Scientist: The target is a head-tail adaptor protein from Staphylococcaceae, or possibly one domain of it: MMTMTHLINKMNQVIEFQEKKRINDKGIVKESYETVFKAYAHIDTVWAKDYQTAVSSGTQNRVKFTIRFVPVEITNKMHIQFKGQTYEIKEVFPDYTNHEVISIMAEQVGL

The starting design is an 82-residue minibinder: GEDGISFTLSPDELKEYIQDLKNQDENDEFFQVAVSQLEYLKKKYNISSELIRKALQEFADDPDIDSSKFFNELLEVIIKDQ

Predicted structure:
Amino acid sequence: MMTMTHLINKMNQVIEFQEKKRINDKGIVKESYETVFKAYAHIDTVWAKDYQTAVSSGTQNRVKFTIRFVPVEITNKMHIQFKGQTYEIKEVFPDYTNHEVISIMAEQVGL
Amino acid sequence: GEDGISFTLSPDELKEYIQDLKNQDENDEFFQVAVSQLEYLKKKYNISSELIRKALQEFADDPDIDSSKFFNELLEVIIKDQ
């Protein structure tokens, strides 16, 4: 089992959290996702460990992002931007007891 | 107000202040991440610049504090004053 210190040291990738913004452009409402904050993350992909099985089952685009706890409600209405790819957040597991990490299950958009 | 002293911190001022206290070897990306989270928290919880500056001063006065402790202390200040 990875210790908390070891997990924090592996949070070396920057990801961007995005929220949907509504813009009134001359009476026409438009929506787009915009970055609202960034975080360091550890990234764990199922397909990196078992790509053939993930492709066959349709789970090859699933990613787990683990970040340090922040006092922000992260919801499945947000997207994550990472290395030019957009991920839809599916589930969020914050550690409300110890305020150590937040685990986020996400899927890449368009797969 | 206390007009003889700036109470507004820009992202660059925050970065410079933290670097002066934490040694110059921290990478710029860390400070960009820290600033993005601080600005989002300030907006989301409608936190005054005065409260943010007070929290940063307590951080600056502690020679043993690191970046993870800084955000945890800031979180506690935000929650306590909400």

How does it sit?

Colleague: Its second helix lies across the target's V14, E19, the strand from V36 to Y40, and the loop at P71 and V72. Both chains have a Y40, so I'll specify which. All structures and binding outcomes here are computed, with no experiment behind them.

Scientist: What does the first round, V33Y on the binder, do?

Colleague: Predicted affinity falls. Valine nestles against the target's V14, K38, A39 and Y40, whereas the tyrosine variant has no reliable placement. The ring is probably too bulky.

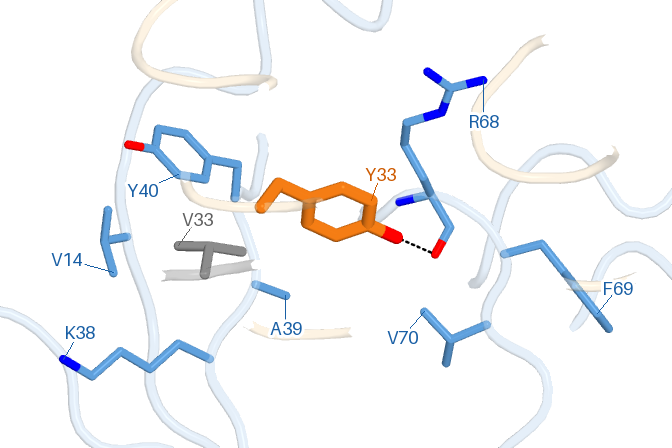
V33Y beside the target's V14 and K38 to Y40, with the old side chain gray, the new one orange and target residues blue. The close-ups each come from a single predicted structure, whose polar contacts are dashed; the text counts only contacts that most of the models share.

Scientist: And L41K?

Colleague: It lowers predicted affinity. Leucine covers the target's P71 and V72, a nonpolar patch that likely suits a charge poorly. With lysine, the docking becomes uncertain.

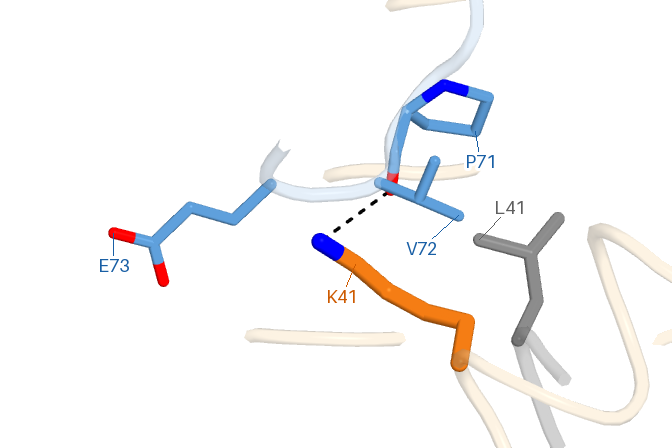
L41K near the target's P71, V72 and E73.

Scientist: What about S36W/Y40F?

Colleague: Predicted affinity drops, and no dependable pose emerges. In the baseline, S36 hydrogen-bonds to the target's K38 backbone and the binder's Y40 to the target's E19. Tryptophan adds bulk and phenylalanine lacks the hydroxyl, so either could be responsible.

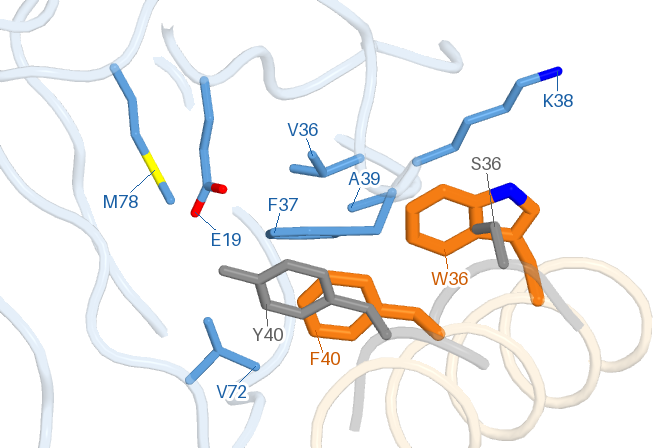
S36W/Y40F overlaid on the earlier pose, near the target's E19 and V36 to A39.

Scientist: P63G?

Colleague: Predicted affinity rises, making this the baseline. Neither residue at this loop position keeps contact with the target. The binder's E29 now rests against the target's Y40, but the contacts don't explain how the swap helps.

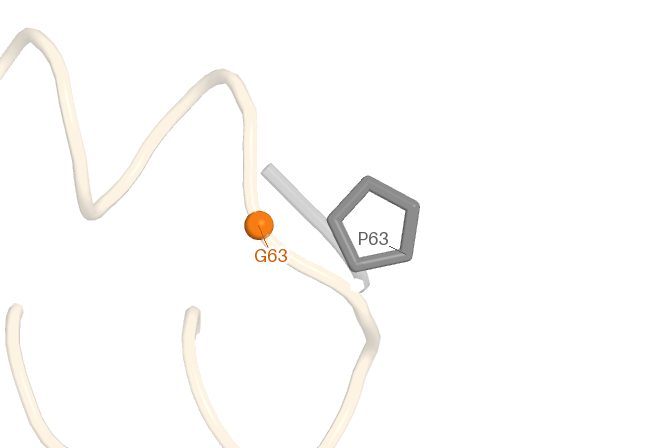
P63G, with no target residue close enough to draw.

Scientist: How does N27L/S36W fare?

Colleague: Predicted affinity falls sharply. N27 only grazes the target's Y40, while S36 sits against its F37 and bonds to its K38 backbone. Again the pose is unresolved. I suspect the recurring tryptophan, though it isn't isolated.

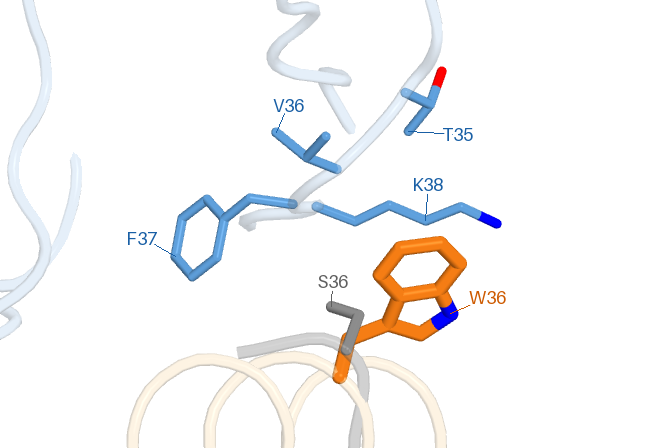
S36W beside the target's T35 to K38.

Scientist: And Q37E?

Colleague: A large fall in predicted affinity, with no trustworthy pose. Glutamine touches the target's F37 and bonds to its K38 backbone. Glutamate has a similar shape but cannot donate a hydrogen bond, and may bury a charge.

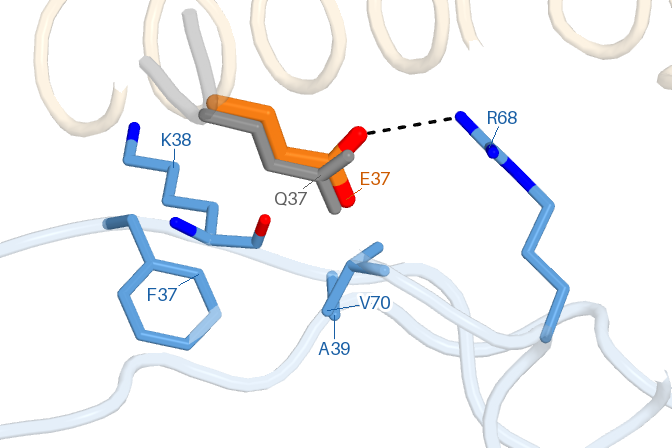
Q37E near the target's F37, K38 and V70.

Scientist: In the first helix, E16K/D20E?

Colleague: Predicted affinity holds steady, so the baseline stays. Position 16 loses its hydrogen bond to the target's H99, while E20 keeps aspartate's salt bridge to its R68. The H99 contact seems dispensable.

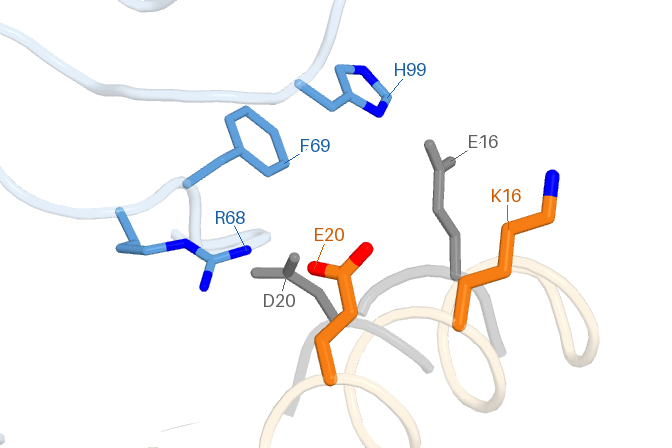
E16K/D20E near the target's R68, F69 and H99.

Scientist: What happens with F30I/Y40L?

Colleague: Predicted affinity plunges, and the placement is uncertain. F30 leans on the target's Y40, while the binder's Y40 spans the target's E19, V36, F37 and V72. Leucine can't supply the E19 hydrogen bond, though either swap may contribute.

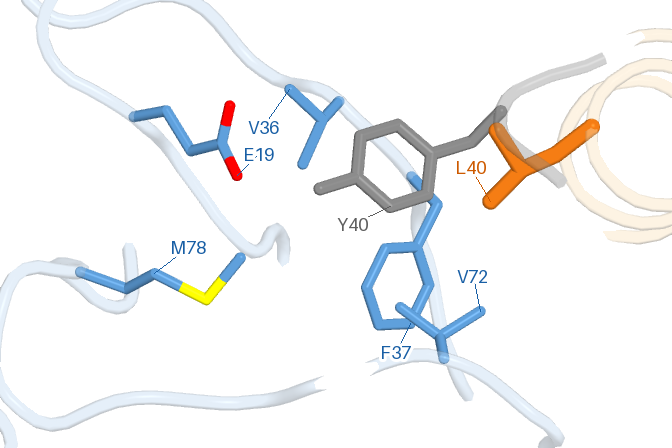
Y40L among the target's E19, V36, F37 and V72.

Scientist: F30G/V33I?

Colleague: Predicted affinity rises, and both swaps join the baseline. G30 replaces ring packing with a hydrogen bond from its backbone to the target's Y40, which the binder's Q24 now touches too. I33 keeps valine's contacts and reaches the target's V14, which V33 no longer touches in the preceding baseline. Slight growth may fit where tyrosine doesn't, but the credit can't be divided.

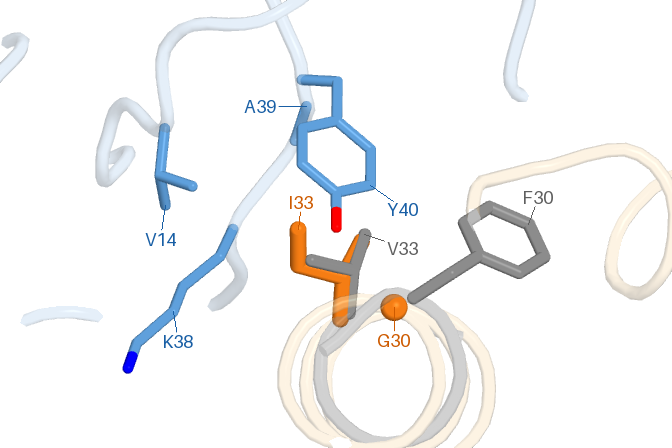
F30G/V33I against the target's V14 and K38 to Y40.

Scientist: And N23D/D25P?

Colleague: Little changes in predicted affinity, so neither is kept. D23 turns a glancing contact with the target's R68 into a salt bridge. P25 rests on the target's Y40 as aspartate does, and the binder's E29 gains a hydrogen bond there. Extra polar contacts don't guarantee a benefit.

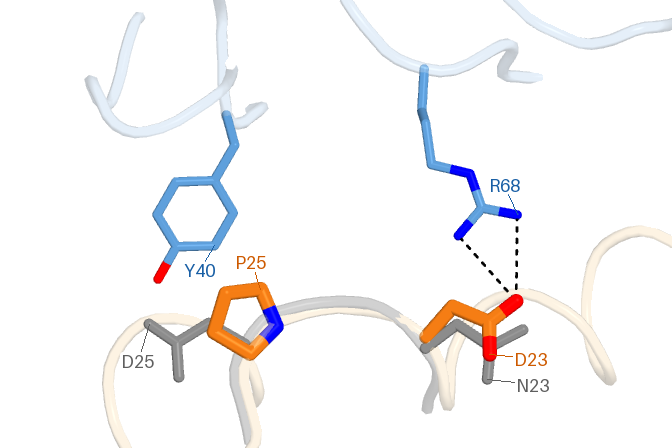
N23D/D25P near the target's Y40 and R68.

Scientist: What about Q37I/Y45F?

Colleague: Predicted affinity drops steeply. I37 still touches the target's F37 but loses the bond to its K38 backbone. F45 gives up tyrosine's bond to the target's E73 backbone and its packing on V72, merely brushing P71. Both losses could matter.

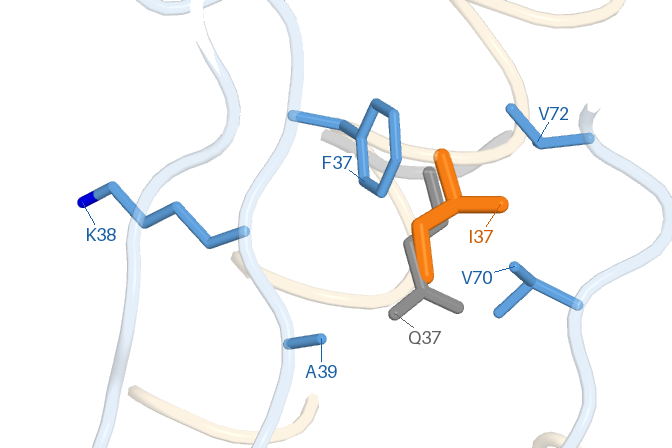
Q37I beside the target's F37, K38 and V70.

Scientist: Y17F/Y40V?

Colleague: Predicted affinity is far lower. F17 preserves tyrosine's packing on the target's V70 and P71. V40 retains the target's F37 and V72 but loses V36 and E19, and the binder's Y45 shifts from E73 toward P71. That points toward position 40, without isolating it.

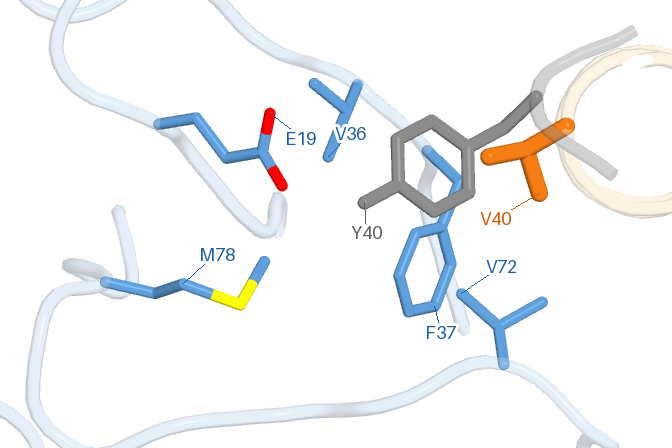
Y40V among the target's E19, V36, F37 and V72.

Scientist: And Y17W/D25P?

Colleague: Predicted affinity climbs, giving a new baseline. W17 keeps the packing on the target's V70 and P71 and adds a hydrogen bond to its F69 backbone, presumably through the indole NH. P25 stays against the target's Y40, where the binder's E29 gains a bond and Q24 loses its packing. D25P's earlier pairing is neutral, so tryptophan is the likelier cause, though untested alone.

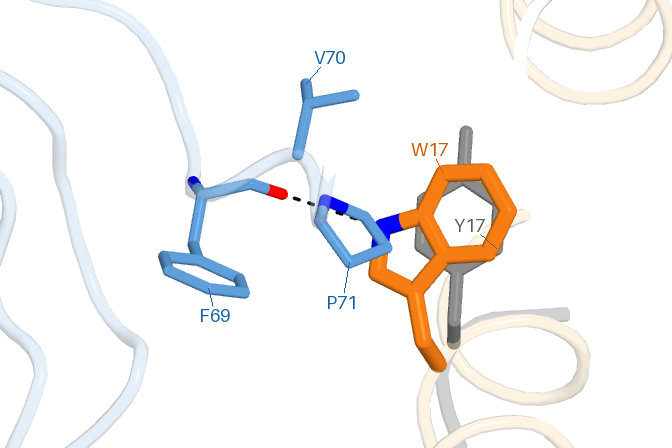
Y17W against the target's F69, V70 and P71.

Scientist: What does Q37I do alone?

Colleague: Predicted affinity falls. Isoleucine preserves packing on the target's F37 and V70 but cannot bond to its K38 backbone. The binder's W17 also loses its bond to the target's F69. Together with Q37E, this suggests the neutral amide matters.

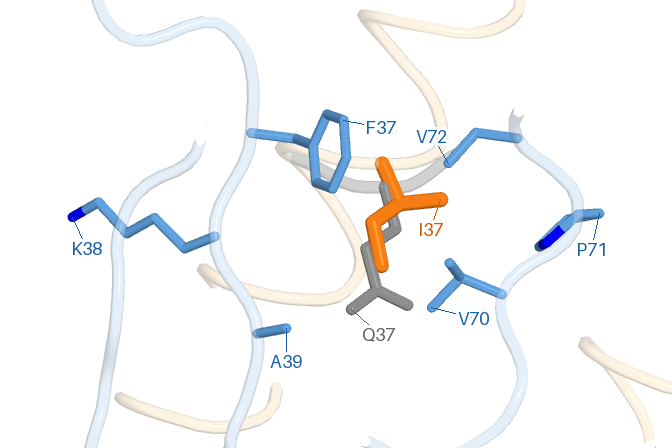
Q37I near the target's F37, K38 and V70.

Scientist: W17M/Q24F?

Colleague: A steep fall in predicted affinity. Methionine keeps only the target's P71, losing V70 and the F69 bond. F24 gains packing on the target's Y40 and R68, but the binder's L9 leaves P71, its K44 loses a salt bridge to E19, and its Y45 lets go of E73. Either swap might unsettle the fit.

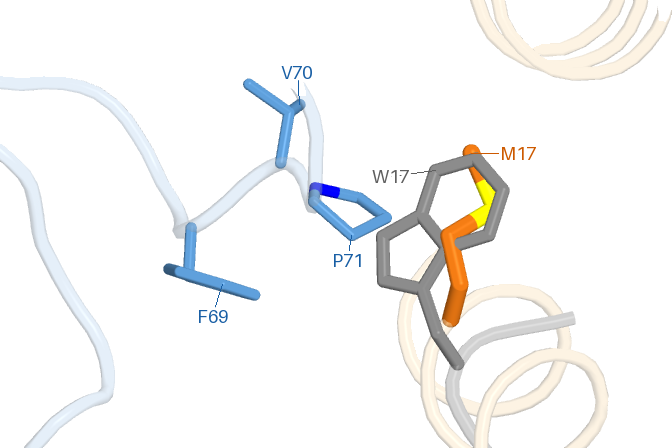
W17M beside the target's F69, V70 and P71.

Scientist: And N23D by itself?

Colleague: Predicted affinity is about level, and the baseline stands. The salt bridge to the target's R68 appears again, perhaps only repaying the cost of taking water away from the charges.

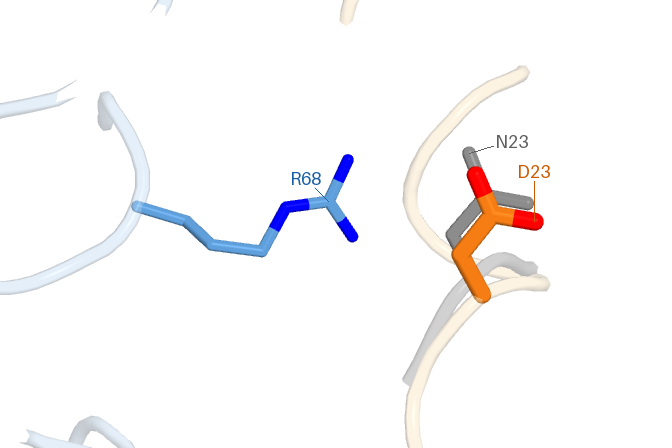
N23D near the target's R68.

Scientist: Y45F by itself?

Colleague: Predicted affinity falls heavily. The ring still meets the target's V72, but the bond to its E73 backbone disappears, and the binder's L41 slips off V72. The hydroxyl seems to anchor this end of the helix.

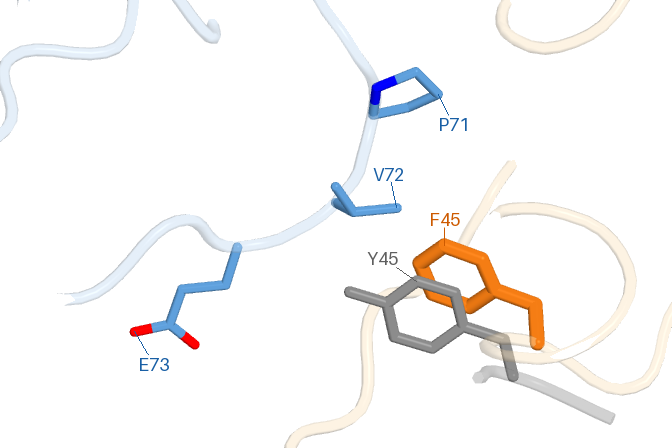
Y45F beside the target's P71, V72 and E73.

Scientist: What about Q24G?

Colleague: Predicted affinity sinks a long way, although glutamine only skims the target's Y40 and glycine has no lasting contact. Elsewhere, the binder's F7 leaves the target's P71, and W17 loses V70 and the F69 bond. Glycine may loosen the loop, but local contacts don't explain the drop.

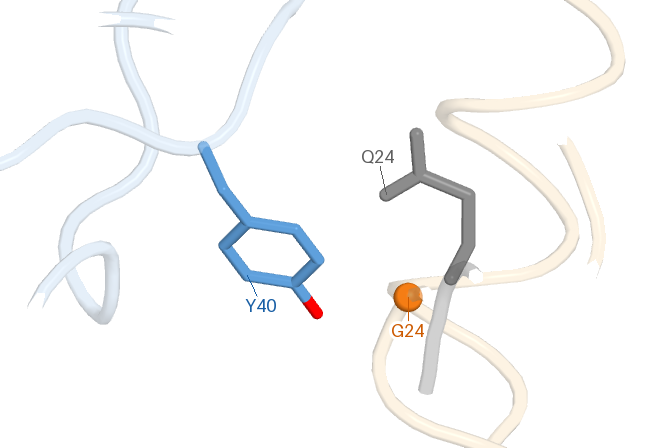
Q24G near the target's Y40.

Scientist: Which design comes out best?

Colleague: The baseline carrying Y17W/D25P/F30G/V33I/P63G, with a confidently modelled interface and predicted affinity far above the start: GEDGISFTLSPDELKEWIQDLKNQPENDEGFQIAVSQLEYLKKKYNISSELIRKALQEFADDGDIDSSKFFNELLEVIIKDQ

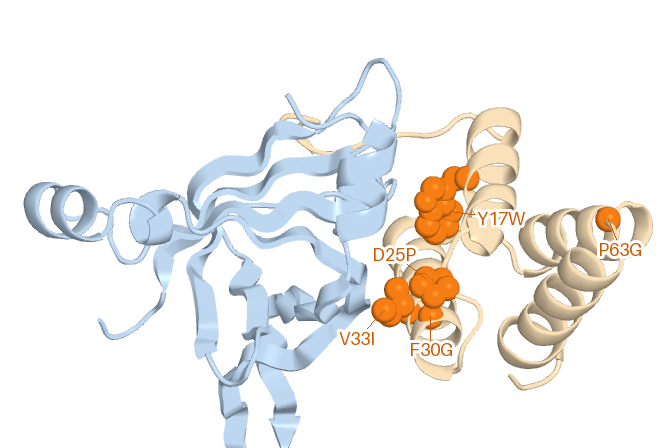
The final complex, with the target pale blue, the binder pale orange and side chains changed from the start as orange spheres.

Scientist: So what does this target want?

Colleague: The predictions favor nonpolar packing combined with hydrogen bonds, often to exposed target backbone. On the binder, that means glutamine at 37 and probably a small serine at 36 for the target's K38 backbone, tyrosine at 45 for E73, and probably tyrosine at 40 for E19, with K44 pairing there too.

They favor the binder's L41 over the target's P71 and V72, and W17 along F69 to P71, with F7 and L9 also covering P71. Around the target's Y40, they favor isoleucine at 33 together with glycine at 30, flanked by the binder's P25 and E29.

They argue against bulky rings at 33 and probably 36, lysine at 41, glutamate or isoleucine at 37, glycine at 24, and removing the hydroxyl at 45 or, less certainly, 40. An extra salt bridge to the target's R68 brings no predicted gain.